The target is a NusG-like N-terminal domain-containing protein.

Target sequence: MEWFAVYTRPRQERVAREHLQRQGFDCFLPLAENPYQKLRRQKLRAEPLFPRYLFLQAEPGRQNLAVVRSTRGAVDLVRTGCSLLQVDAGVIQALRSRQDDATGLIRLAPDPVRVGDRVQVFTGPLAGLEGVLAERCGETRAMLMLGLLGRSTLVEVDALALKRAV

Starting binder: MSDEKLEKLFEKFEKAKTIEEAIEISKEIVKELKEKDKKGFYNFLLDAGFSRLLLYFKEEGLSLEEFKDIFKYMIYFIKNLQ

The predicted pose of the binder on its target:
Amino acid sequence: MEWFAVYTRPRQERVAREHLQRQGFDCFLPLAENPYQKLRRQKLRAEPLFPRYLFLQAEPGRQNLAVVRSTRGAVDLVRTGCSLLQVDAGVIQALRSRQDDATGLIRLAPDPVRVGDRVQVFTGPLAGLEGVLAERCGETRAMLMLGLLGRSTLVEVDALALKRAV
Amino acid sequence: MSDEKLEKLFEKFEKAKTIEEAIEISKEIVKELKEKDKKGFYNFLLDAGFSRLLLYFKEEGLSLEEFKDIFKYMIYFIKNLQ
């Protein structure tokens, strides 16, 4: 079983998912609220994280993937060169792990971090590093205070790589 | 290293004074990120996420600060899927 991307008609991602599921494919349509879509007095609403795309799990040797092209709402599977674009199962799992259990919506950003919070670097060369957020230096830089060997040490990290630790 | 070029582009992006300038710099950033990944699905995610942002700008009329914030979130989000 492998994951693929389906290109859909505009705003027919849910239609395509429904019809592909009726044909026996396992589908994943990641939905999110955009926190910056405070939209000139509109309510935030669930929308596709990747507009015009959804993910489809299939076994190419045993399932006829050509039916995607004739499925309502769908245009075709996404290709890279002559081959179908395969989506890493780890990416699908990462998206699912960000789903809120109550709403099913993908969280686009970690909870906001504040000076004084315990934080973890979750990506980049300093991934796994934990400490206390001492200072934010604009949008891209932050100072993380560590307790190494009984000493307080400040380390500059990418502010975009931080999440609140528990 | 291309990491230094990318950091310089992000600094230039943060200093952009118009949304047109920010869009052009963001295109350069996406291009640089895609050149680092020679296999396709992260390039696909970058293209899909950037297309999402440009669609929001076209439909909603994003301010310069809204565009900058959303672009940074999309880059951050995609990097965290790796």

Structures and outcomes alike are computed rather than measured, so each verdict on binding reflects how a predicted interface scores.

What happens if we change the binder's F to L at position 44 and L to Y at position 45? The modelled interface stays about the same. Both sit in helix 3. F44 touches the target's A5, Y53, V78 and L85, while the smaller leucine keeps only Y53 and L85. Position 45 meets target F50 either way. The pose shifts and binder F41 picks up target F50 and F55, perhaps offsetting the loss. The starting design remains the reference, our best so far.

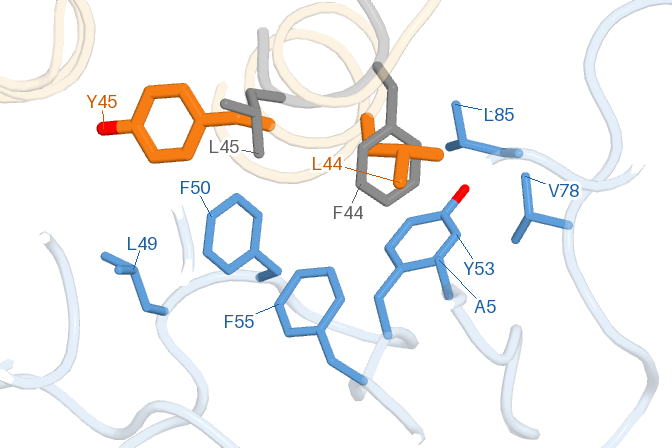
F to L at position 44 and L to Y at position 45 near target F50, Y53 and L85, with old side chains gray, new ones orange and target residues blue. Only one of the repeated predictions is pictured each time, with dashes for its possible hydrogen bonds; the text counts only contacts that most of the models share.

What about G to Y at position 49, also in helix 3? Again the modelled interface holds level. Glycine only grazes target F50, whereas tyrosine rests against F50 and L108. As the pose shifts, binder D69 reaches target L160, but binder F77 loses L108, so the ring may largely trade one contact for another. We keep the reference.

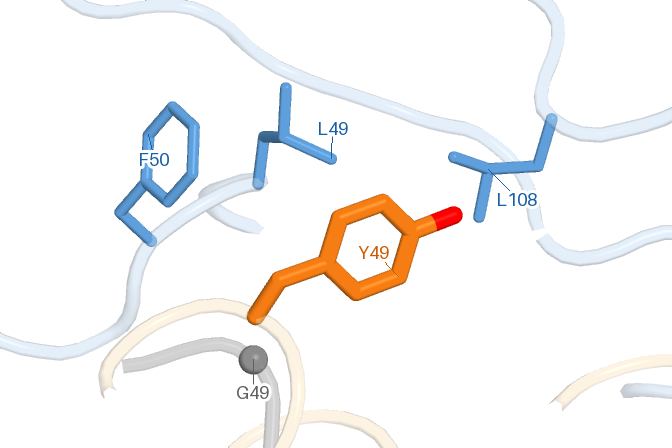
G to Y at position 49, beside target L49, F50 and L108.

Suppose we change G to N at position 40 and R to Y at position 52? This makes little difference to the modelled interface, and neither change is kept. Loop residue N40 gains a hydrogen bond to target T80, where glycine merely brushed L85. In helix 3, R52 bonds to the backbone of target L49, while tyrosine bonds to target E47 instead, and both touch P51. These polar contacts seem roughly interchangeable.

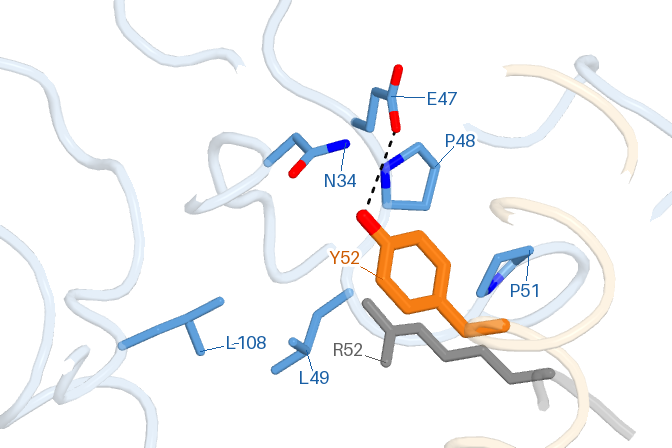
R to Y at position 52, with target E47, L49 and P51.

How does a mutant with F to H at position 41 and N to D at position 80 fare? The modelled interface improves greatly. Loop residue 41 moves from target V91 to L85. In helix 4, N80 lay against target F122, but the negatively charged D80 forms a salt bridge with target R98. The pose shifts, bringing binder F44 to target F55 and binder R52 to the backbone of P48, while bonds to target R40 disappear. The new charge pair is an attractive explanation, though we cannot separate the two changes. This mutant becomes the reference.

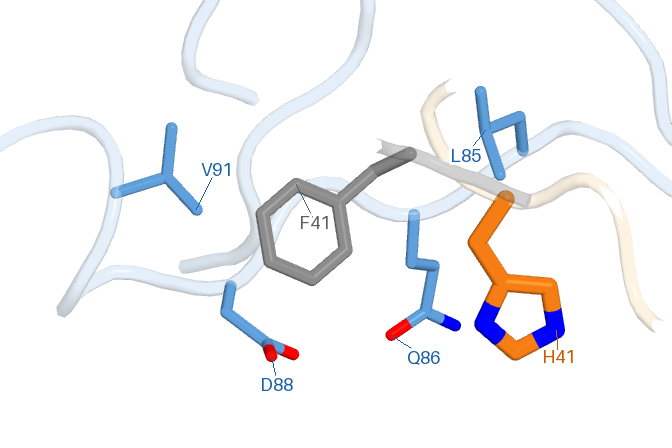
F to H at position 41, near target L85 and V91.

Does E to Q at position 7, over in helix 1, matter? It does: the modelled interface deteriorates. Neither side chain touches the target steadily, yet binder L62, Y76 and F77 lose packing against target Y36, D158 and L108, respectively. The contacts do not explain how removing this charge does that, and the reference stands.

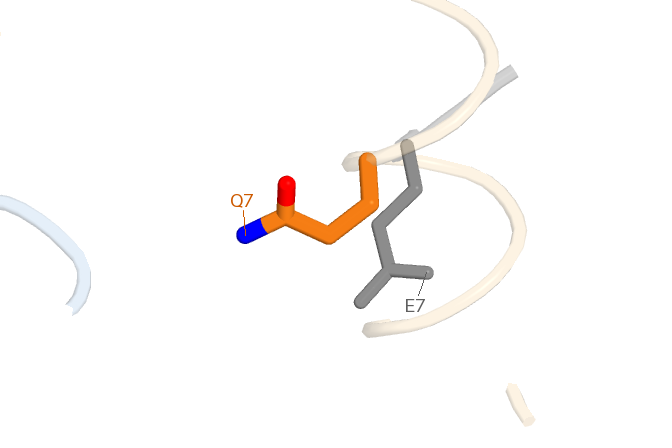
E to Q at position 7, with no target residue close enough to draw.

What would you expect from L to V at position 45 with E to Y at position 60? The modelled interface deteriorates sharply, and we discard both. In the reference, these helix 3 residues do different jobs: L45 touches target F50, while E60 lies along target Y36 and Q37 and hydrogen bonds to N34 and the K38 backbone. The mutant cannot be placed reliably on the target, so its contacts are unknown. Valine's shorter reach and poorer fit in helices could be responsible, as could tyrosine's bulk.

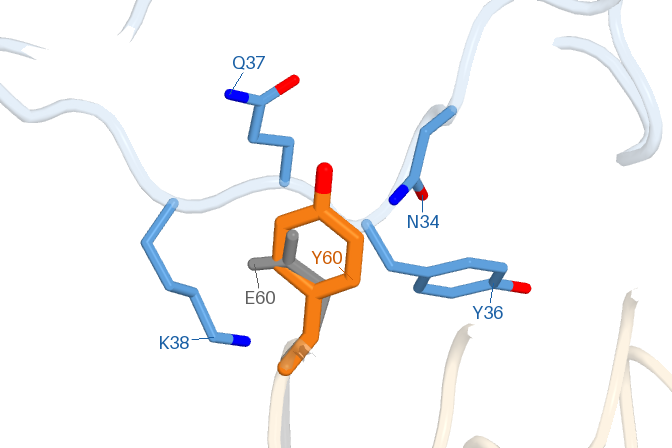
E to Y at position 60, laid onto the reference's pose beside target N34, Y36, Q37 and K38.

And if helix 3 takes Y to R at position 56 and E to D at position 60? The modelled interface deteriorates. Y56 lay against target N34, P35 and L108, whereas arginine brings its positive charge near target R45. The shorter D60 gives up glutamate's contacts and bonds through its backbone to target R40. Binder D69 also approaches the like charge of target D158. Repulsion and lost packing plausibly both contribute, and the reference stays.

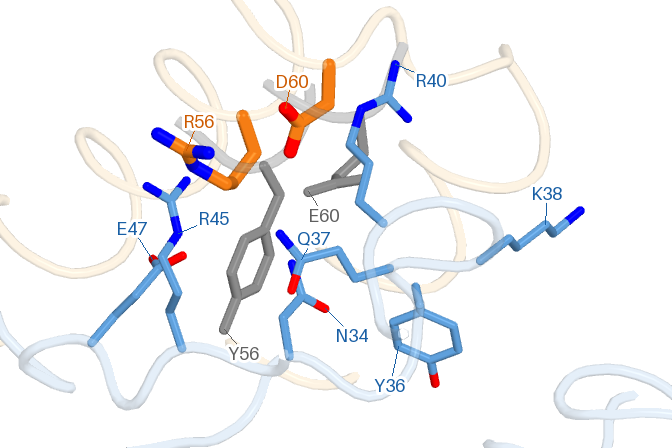
Y to R at position 56 and E to D at position 60, among target N34, R40 and R45.

What does I to V at position 70, in helix 4, do? It makes the modelled interface deteriorate severely. Valine is just one carbon smaller and still touches target Y36. Elsewhere, binder Y76 loses packing against target D158 while binder D80 gains some against R98. These small differences do not account for so large an effect. We retain isoleucine.

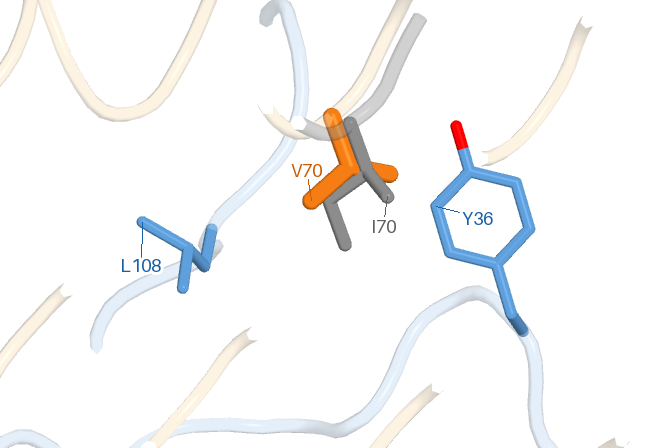
I to V at position 70, with target Y36 and L108.

How about Y to F at position 42, in a loop, with D to E at position 47, in helix 3? The modelled interface deteriorates, so neither goes forward. These binder positions have no stable target partner before or after. The losses lie elsewhere, between binder E60, L62 and F77 and target K38, Y36 and L108, respectively. The effect appears indirect, and its cause is unclear.

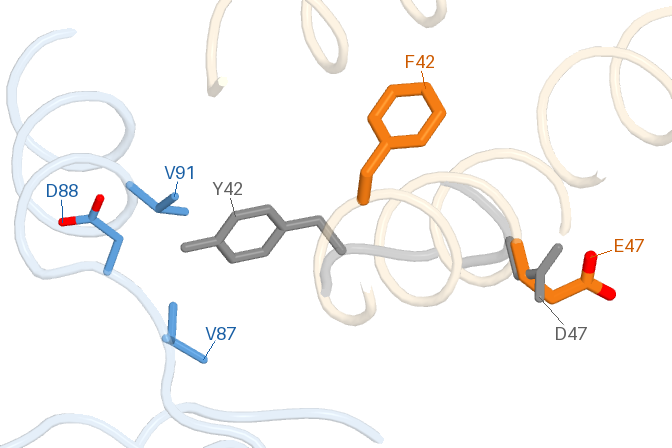
Y to F at position 42 and D to E at position 47, near target V87, D88 and V91.

What if we make G to Y at position 49 in the present reference? This time the modelled interface improves. Where glycine hardly reached target F50, the ring settles against L49, F50 and L108, a hydrophobic patch suited to a broad aromatic side chain. Binder Y42 also gains a hydrogen bond to the backbone of target D88, although binder F44 and F77 lose target F55 and L108, respectively. The same change was neutral in the starting design, so its value may depend on the pose adopted with H41 and D80. This is our new reference.

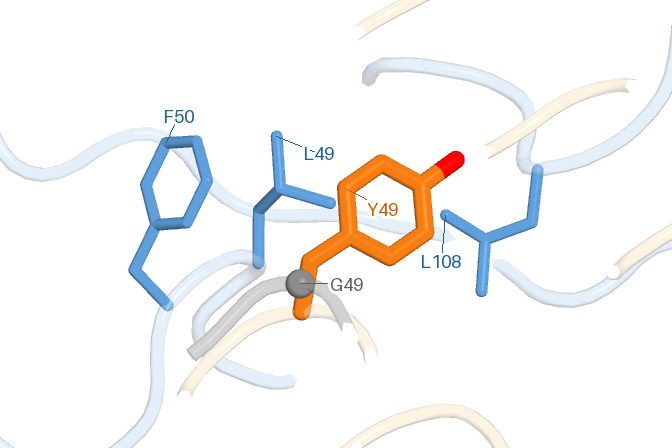
G to Y at position 49, with target L49, F50 and L108 around it.

Turning to helix 4, what follows from Y to Q at position 73 and D to G at position 80? The modelled interface deteriorates. Y73 spans target L108, A109, P110 and F122, of which glutamine keeps only A109. Glycine cannot form the salt bridge with target R98 and just skims A94, and the pose shifts. Either loss could explain the result, and the reference is unchanged.

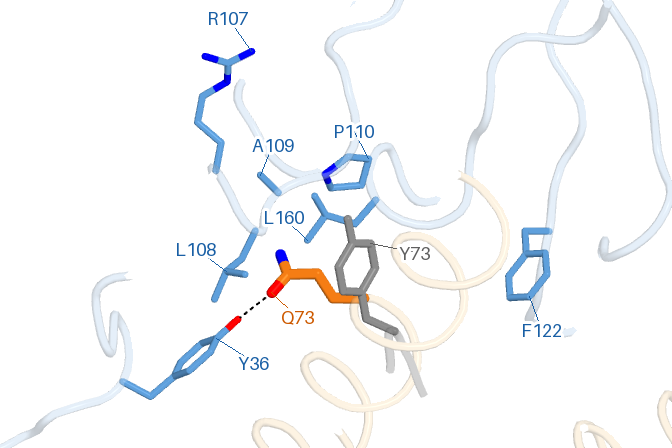
Y to Q at position 73, facing target L108, A109, P110 and F122.

Where do Y to G at position 49 and D to S at position 80 take us? Here the modelled interface deteriorates greatly. Without its ring, binder residue 49 scarcely meets target L49 and F50 and leaves L108. Neutral serine loses the bridge to target R98, keeping only faint contact with T123. This fits a role for both the ring and the charge, without telling us their shares. We keep Y49 and D80.

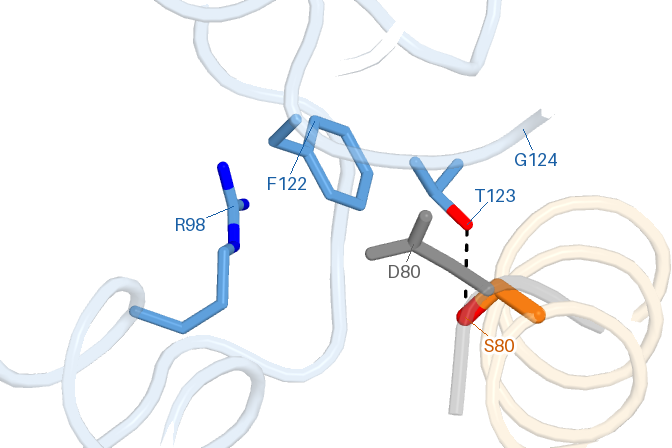
D to S at position 80, near target R98, F122 and T123.

What is your guess for K to M at position 79, in helix 4? The modelled interface deteriorates steeply, and lysine stays. It has no lasting target contact, and methionine only brushes target T123. Binder Y73 loses target F122 while gaining a hydrogen bond to the A109 backbone. Replacing a charge with a greasy side chain may be unfavorable here, but the contacts leave the size of the drop unexplained.

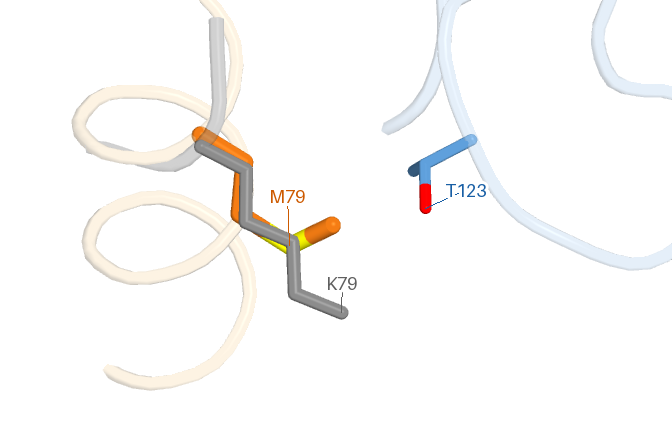
K to M at position 79, beside target T123.

What happens when E to Q at position 7 is combined with Y to Q at position 73? The modelled interface deteriorates. In a shifted pose, binder Q7 hydrogen bonds to the backbone of target P125, but Q73 retains only target L108 from tyrosine's broad footprint. Binder E14 also comes near the negative charge of target D158. The new helix 1 contact apparently fails to cover these costs, so the reference holds.

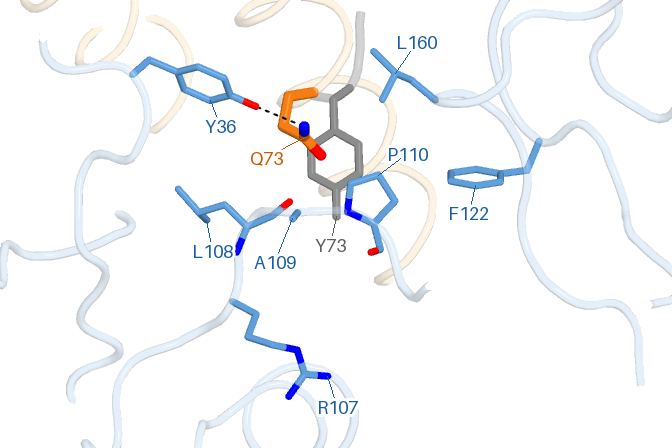
Y to Q at position 73, with target L108, P110 and F122.

How does the binder respond to Y to N at position 73 and Y to F at position 76? Its modelled interface deteriorates dramatically. The short N73 makes only glancing contact with target L108, P110 and L160. Y76, a turn along helix 4, hydrogen bonds to target D158 and, through its backbone, to T123. Phenylalanine lacks the hydroxyl and, as the pose shifts, lies against target P110, F122 and K163 instead. The lost ring and the lost hydroxyl may both matter, and neither change is kept.

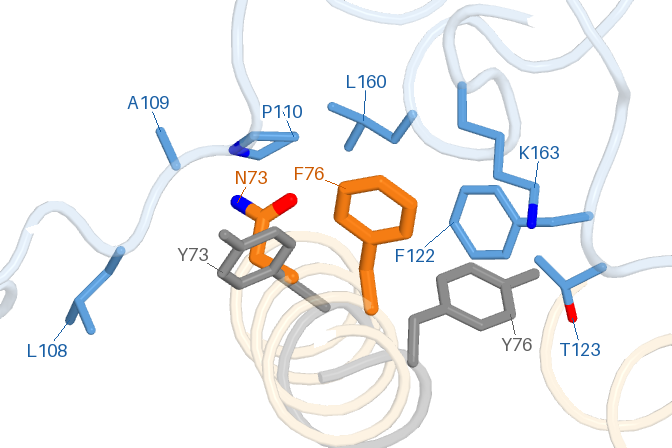
Y to N at position 73 and Y to F at position 76, among target L108, P110, F122, T123 and K163.

The best design overall therefore carries F to H at position 41, G to Y at position 49 and N to D at position 80. Its modelled interface improves greatly on the start and is predicted with confidence.

Final binder: MSDEKLEKLFEKFEKAKTIEEAIEISKEIVKELKEKDKKGHYNFLLDAYFSRLLLYFKEEGLSLEEFKDIFKYMIYFIKDLQ

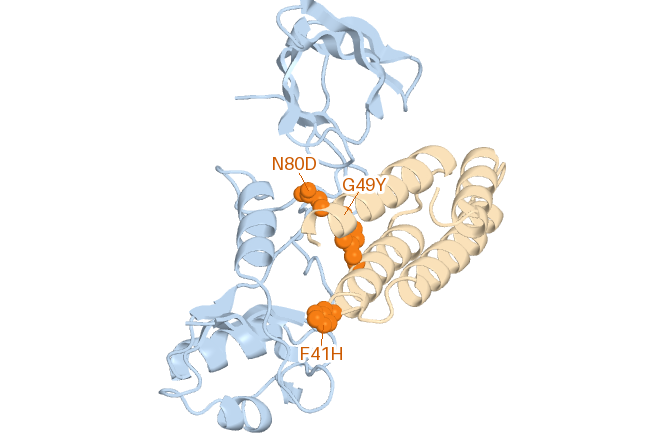
The whole final complex, with the target pale blue, the binder pale orange and the side chains that differ from the start as orange spheres.

So what does this target want from a binder? The predictions favor hydrophobic faces on helices 3 and 4, edged with polar partners. On helix 3, binder F44, L45 and A48 cover the patch around target F50 and Y53, and an aromatic residue at 49 extends that cover to L108, helping once H41 and D80 are present. On helix 4, they favor isoleucine over valine at 70 against target Y36. Tyrosine at 73 lies across target L108 to P110 and F122, while the nonpolar F77 and L81, never varied, meet target L95.

At the edges, the favored design offers histidine at 41 to target L85, glutamate at 60 to the loop around Q37, a tyrosine hydroxyl at 76 to D158 and an acid at 80 to R98, though the evidence for each comes from paired changes. The predictions disfavor mutants that shrink Y73, strip the charge from D80 or bring like charges near target R45 or D158. They also favor leaving binder E7 and K79 alone, even though neither steadily touches the target.